Scientist: A glutamate sits on a loop of our target, a bacterial DUF6966 domain-containing protein, in a site otherwise made largely of helices bearing leucines and arginines. We start from a 93-residue minibinder.

The target is: MLGRVKRRLGRLRRAISEHRVLLLDYEEDRWVLWCDRCLTALDREAPDAPALVLAAFGGMGSINDLELSLRRGLRSAIEIAMQSSERSDQETAANQRLVELKAVVYDQARALQAIWPFES

The starting design is: GPLSREEVRERLYSAVDELARERGEEEARKLYRAADIAVEVYEYLELLRERIALGAEIIRRMPEEKRERAKEAFAEYVGRKLRNILDFARAAA

Colleague: That glutamate is the target's E27, and the binder faces the site mainly with its second and third helices. All structures and outcomes here are model predictions, so experiments might show different effects on binding.

Scientist: The first step combines R51N and Y77N. The binder's R51 forms a salt bridge with target D29, hydrogen-bonds to the L24 backbone and touches L24 and E27. Its Y77 hydrogen-bonds to target E27 and lies against E27, L74 and A77. What happens?

Colleague: The pair ranks worse, so the starting design stays. N51 touches only target E27, and N77 only L74 and A77. The short, neutral asparagines give up those polar bonds, a likely cost, though neither substitution can be blamed alone.

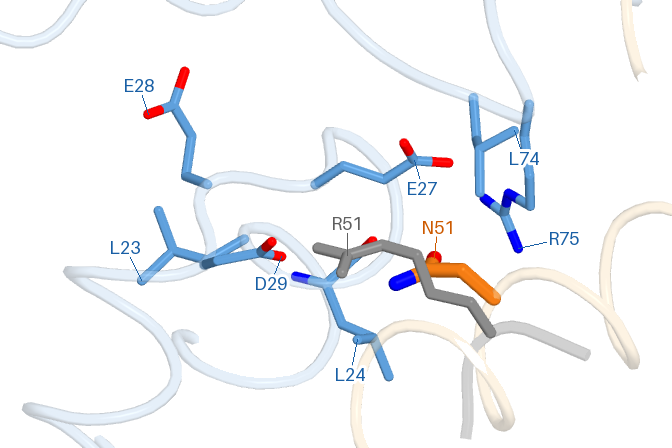
R51N near target L24, E27 and D29, with the old side chain gray, the new one orange and target residues blue. Only one of the repeated predictions is pictured each time, with dashes for its possible hydrogen bonds; the text goes by what most predictions agree on, which may be fewer bonds.

Scientist: What about L54I? The binder's L54 rests against target D25 and L74.

Colleague: It ranks about the same and is not kept. I54 still meets target L74 and trades D25 for L24. Either hydrophobic shape seems to serve.

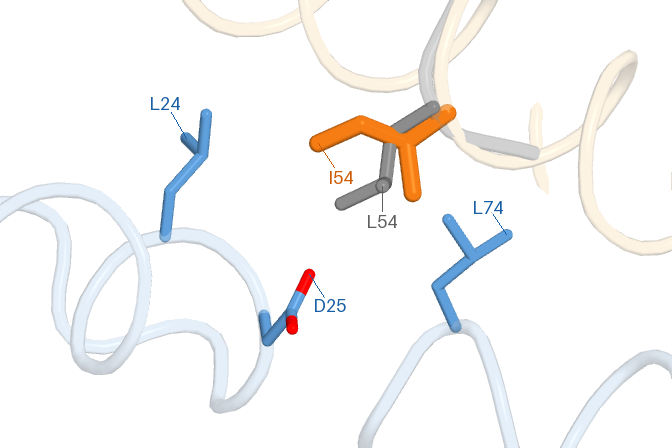
L54I beside target L24, D25 and L74.

Scientist: And Y77T, replacing the tyrosine that reaches target E27, L74 and A77?

Colleague: That is a poorer predicted binder, with no reliable placement on the target. Threonine has a hydroxyl too, but is probably too short to offer it to E27 or cover the neighboring hydrophobic surface.

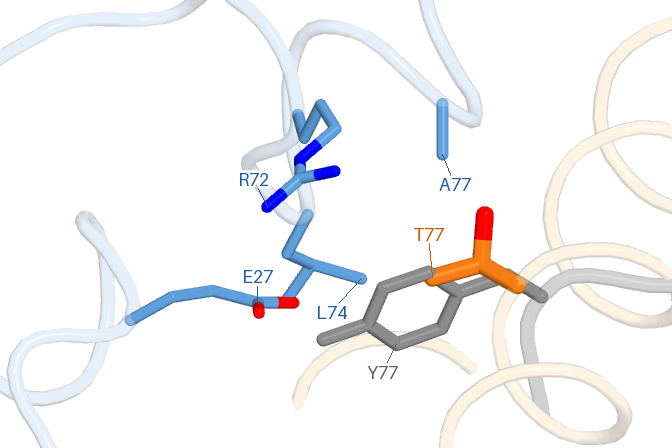
Y77T laid onto the earlier design's pose, near target E27, L74 and A77.

Scientist: The binder's Y44 only grazes target D29. How does Y44L fare?

Colleague: The calculation favors it, and it becomes the best design so far. L44 nestles against target D29, R30 and L33, and binder F88 gains contact with R30. Leucine may fit this helical surface more snugly, enough to outweigh binder L47 leaving target V32 and L33, and binder E50 losing its salt bridge to R20.

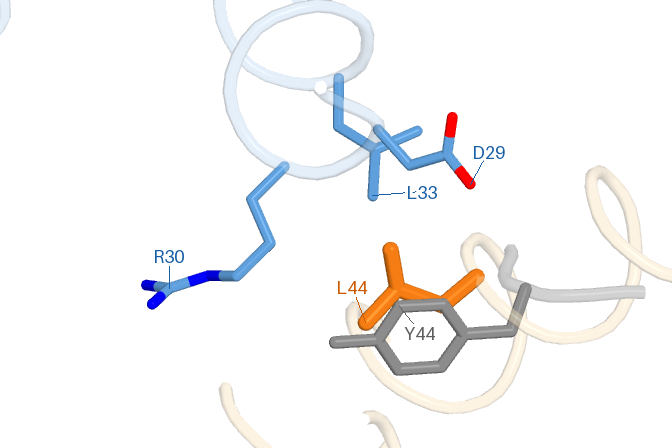
Y44L beside target D29, R30 and L33.

Scientist: On that design, take L47F with E50R. The binder's L47 now touches just target D29, and E50 has no steady partner.

Colleague: Together they make a better predicted binder, and both carry forward. F47 spreads across target L24, D29 and V32, while R50 makes no lasting contact. Binder E40 also switches its salt bridge from target R30 to R37. The larger ring plausibly fills a hydrophobic gap, but the step does not separate the two substitutions.

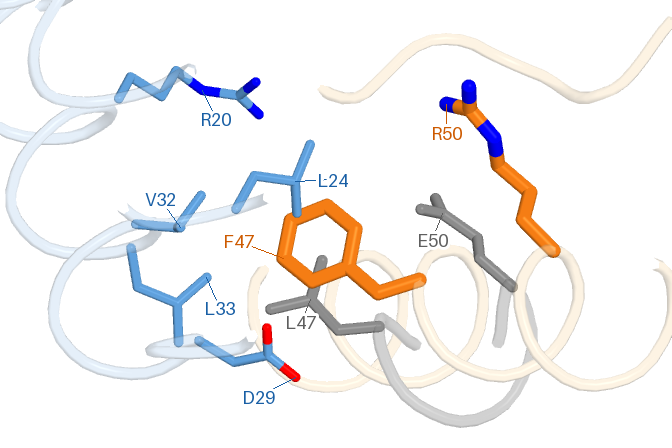
L47F and E50R with target R20, L24, D29, V32 and L33.

Scientist: What does Y77E do? The tyrosine still hydrogen-bonds to target E27 and covers L74 and A77.

Colleague: It ranks far worse, and the binder shifts on the target. E77 touches target G73 and L74, with the E27 bond gone. Like asparagine and threonine, glutamate lacks the ring that presumably positions a hydrogen-bond donor, and its negative charge may also repel E27.

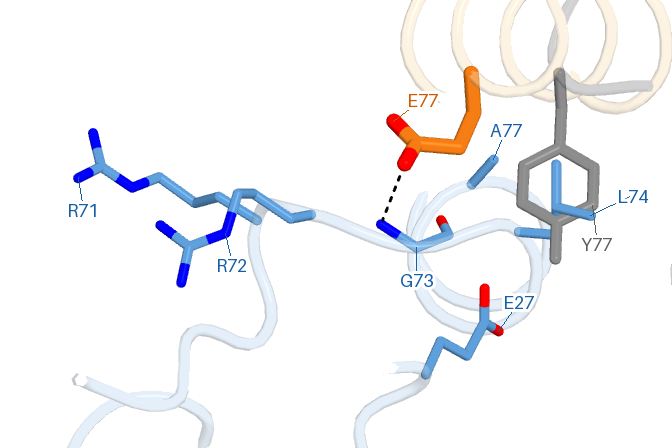
Y77E near target E27, G73, L74 and A77.

Scientist: Consider R51L. In the best design so far, R51 lies along target E27 and pairs with D29.

Colleague: The calculation strongly disfavors it and finds no convincing arrangement of the complex. Leucine, like the earlier asparagine, cannot form a salt bridge. This acidic patch appears to need a long, positively charged partner.

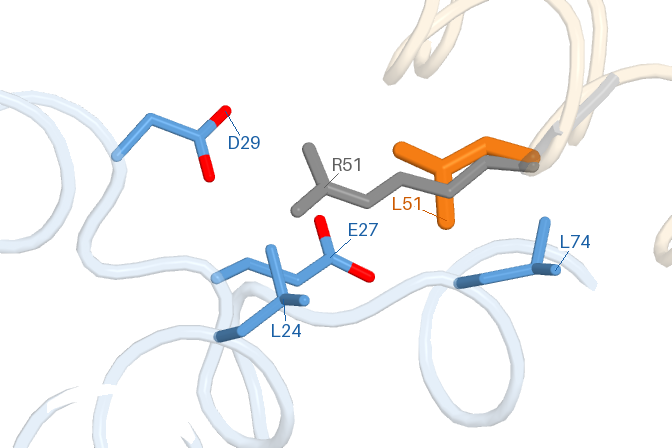
R51L laid onto the earlier design's pose, near target L24, E27 and D29.

Scientist: In the binder's first helix, E6 just brushes target T40. What comes of E6D?

Colleague: It ranks better and becomes the best design so far. D6 keeps the charge on a shorter side chain and still only brushes target T40, so the contacts do not explain the gain.

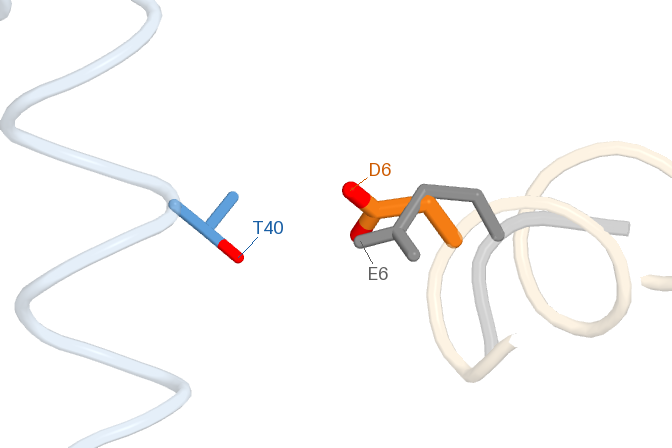
E6D near target T40.

Scientist: R33E reverses a charge on the binder, where R33 has no steady contact with the target. What follows?

Colleague: The ranking is essentially unchanged, and R33 stays. E33 finds no partner either, so this charge probably lies too far from the target to matter.

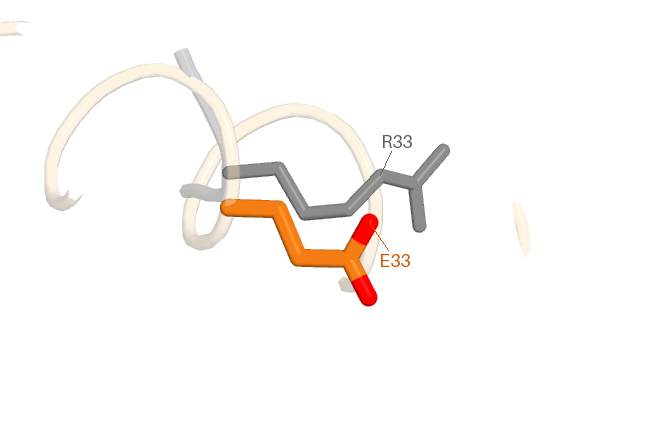
R33E, with no target residue close enough to be drawn.

Scientist: How about E43M with A73S? The binder's E43 forms a salt bridge with target R20 and touches L33 and the like-charged D36. Its A73 skims target A77 and I78.

Colleague: This is a poorer predicted binder, so neither is kept. M43 retains only target L33, S73 skims A77, and binder F88 loses L33. Giving up the R20 salt bridge may cost more than escaping D36 saves, although the serine could contribute too.

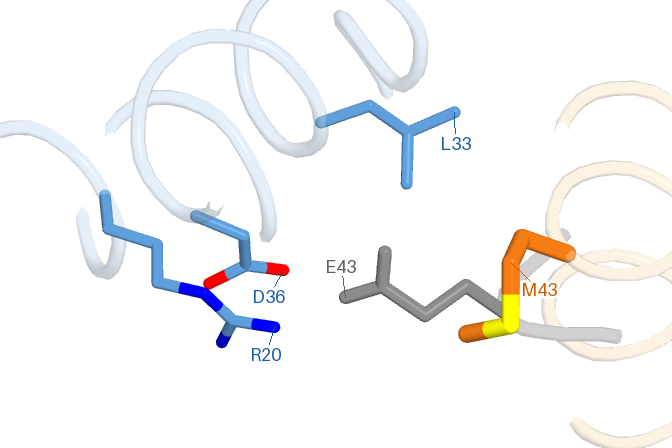
E43M near target R20, L33 and D36.

Scientist: The binder's K81 makes a salt bridge with target E27. What is the result of K81P?

Colleague: It ranks far worse, with no dependable pose. Proline removes the positive charge and tends to disrupt helices, so either effect could be responsible.

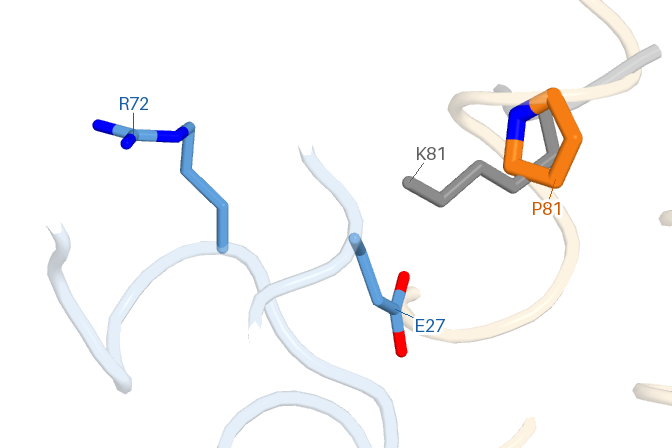
K81P laid onto the earlier design's pose, near target E27 and R72.

Scientist: And K81V, replacing that same partner of target E27?

Colleague: It too is a far poorer predicted binder, again without a trustworthy pose. Valine keeps the backbone hydrogen bond that proline lacks, so the lost salt bridge is the likelier shared cause, though valine is also a weak helix former.

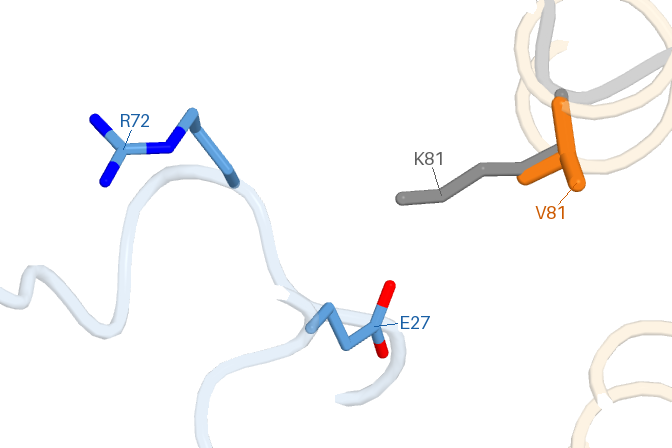
K81V laid onto the earlier design's pose, near target E27 and R72.

Scientist: The binder's F88 lies against target R30 and L33. How does F88I compare with the best design so far?

Colleague: It is disfavored by the calculation. I88 keeps target R30 but loses L33, and the binder's E43 no longer pairs with R20. Isoleucine may be unable to span both residues as the flat ring does.

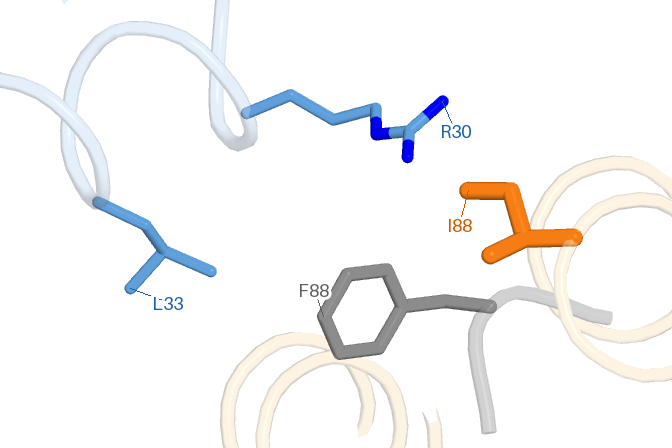
F88I beside target R30 and L33.

Scientist: Then what about F88W, at the same contact with target R30 and L33?

Colleague: That also ranks worse. W88 likewise holds only target R30, and the salt bridge from binder E43 to R20 again disappears. Since a smaller and a larger side chain both lose L33, phenylalanine's particular shape seems to matter, and it stays.

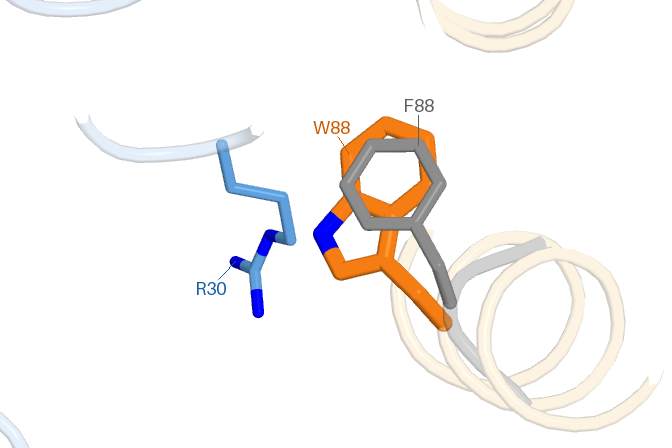
F88W near target R30, with the old binder laid onto the new pose.

Scientist: Now take E46Q with F74L. The binder's E46 has no lasting target contact, while its F74 sits against the target's L74 and I78.

Colleague: The calculation is about neutral on the pair, and neither carries forward. Q46 finds no partner. The new leucine keeps target I78 but loses target L74, while binder A73 settles against I78, perhaps compensating.

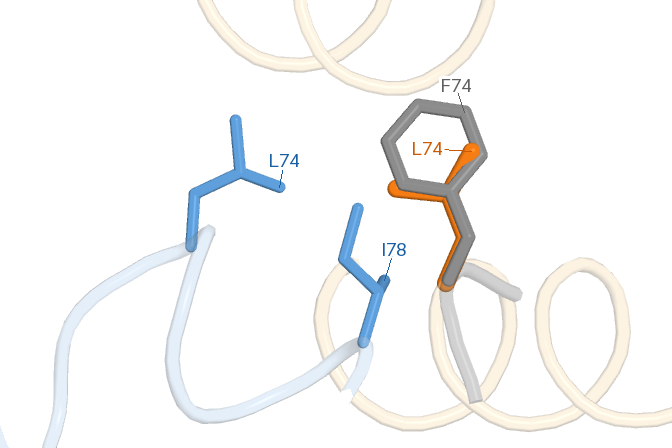
F74L beside target L74 and I78.

Scientist: Suppose F74L comes with Y13R instead. The binder's Y13 makes no steady contact, and F74 meets target L74 and I78 as before.

Colleague: Again it ranks about level and is not kept. R13 stays out of the interface, and the leucine and binder A73 both touch target I78. The two pairings suggest that position 74 tolerates a smaller hydrophobic residue.

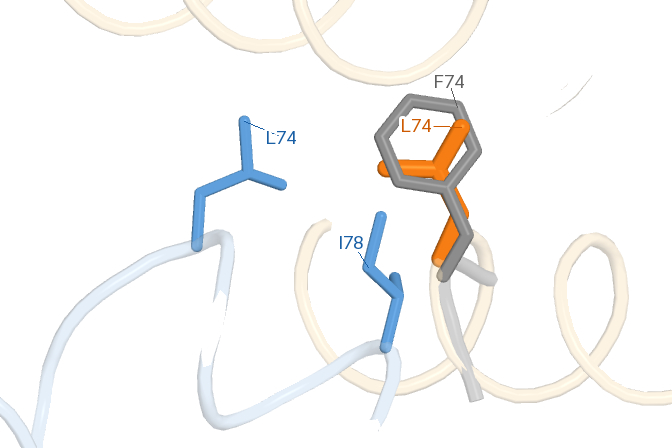
F74L, from the pairing with Y13R, beside target L74 and I78.

Scientist: The binder's A70 hardly reaches target I78. What does A70V give?

Colleague: A poorer predicted binder. V70 does press against target I78, but binder I58 loses target R75 and binder E43 loses D36. The extra bulk may nudge the helices out of place, so an added contact need not help.

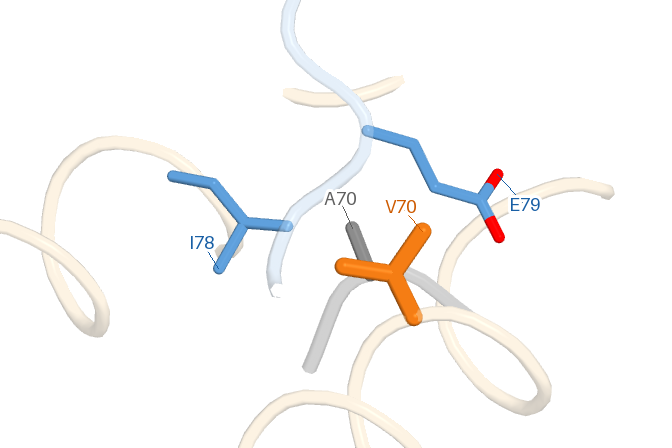
A70V near target I78 and E79.

Scientist: Which design is best overall?

Colleague: The one carrying E6D, Y44L, L47F and E50R. It ranks far better than the start, and its interface is predicted with confidence.

Its sequence is: GPLSRDEVRERLYSAVDELARERGEEEARKLYRAADIAVEVYELLEFLRRRIALGAEIIRRMPEEKRERAKEAFAEYVGRKLRNILDFARAAA

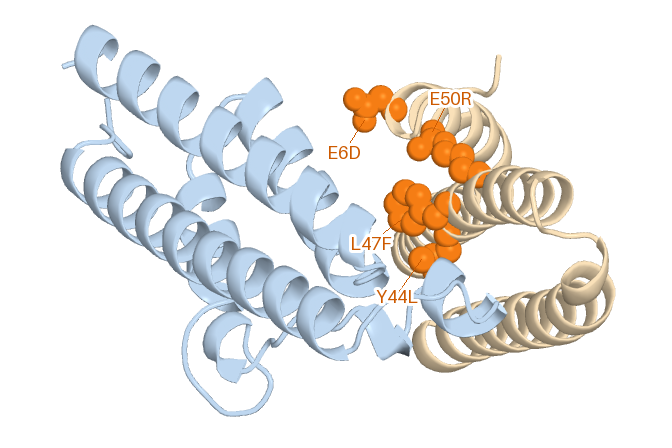
The whole final complex, with the target pale blue, the binder pale orange and side chains that differ from the start as orange spheres.

Scientist: So what does this target want from a binder?

Colleague: The predictions favor surrounding the target's acidic E27 and D29 with long, complementary side chains. Binder R51 forms salt bridges with both, K81 pairs with E27, and Y77 hydrogen-bonds to E27 while covering target L74 and A77.

Beside that polar center, they favor well-fitted hydrophobic residues: leucine at 44 and phenylalanine at 88 against target L33, and phenylalanine at 47, seen only together with R50, over target L24 and V32. Binder positions 54, 58 and 74 cover the target's L74 and I78, with some latitude at 54 and 74. At the edge, binder E40 and E43 pair with target R37 and R20, and aspartate is preferred at 6 for no evident reason.

The calculations argue against short or neutral replacements at 51 and 81, removing the ring or adding an acid at 77, resizing the phenylalanine at 88, and adding bulk at 70.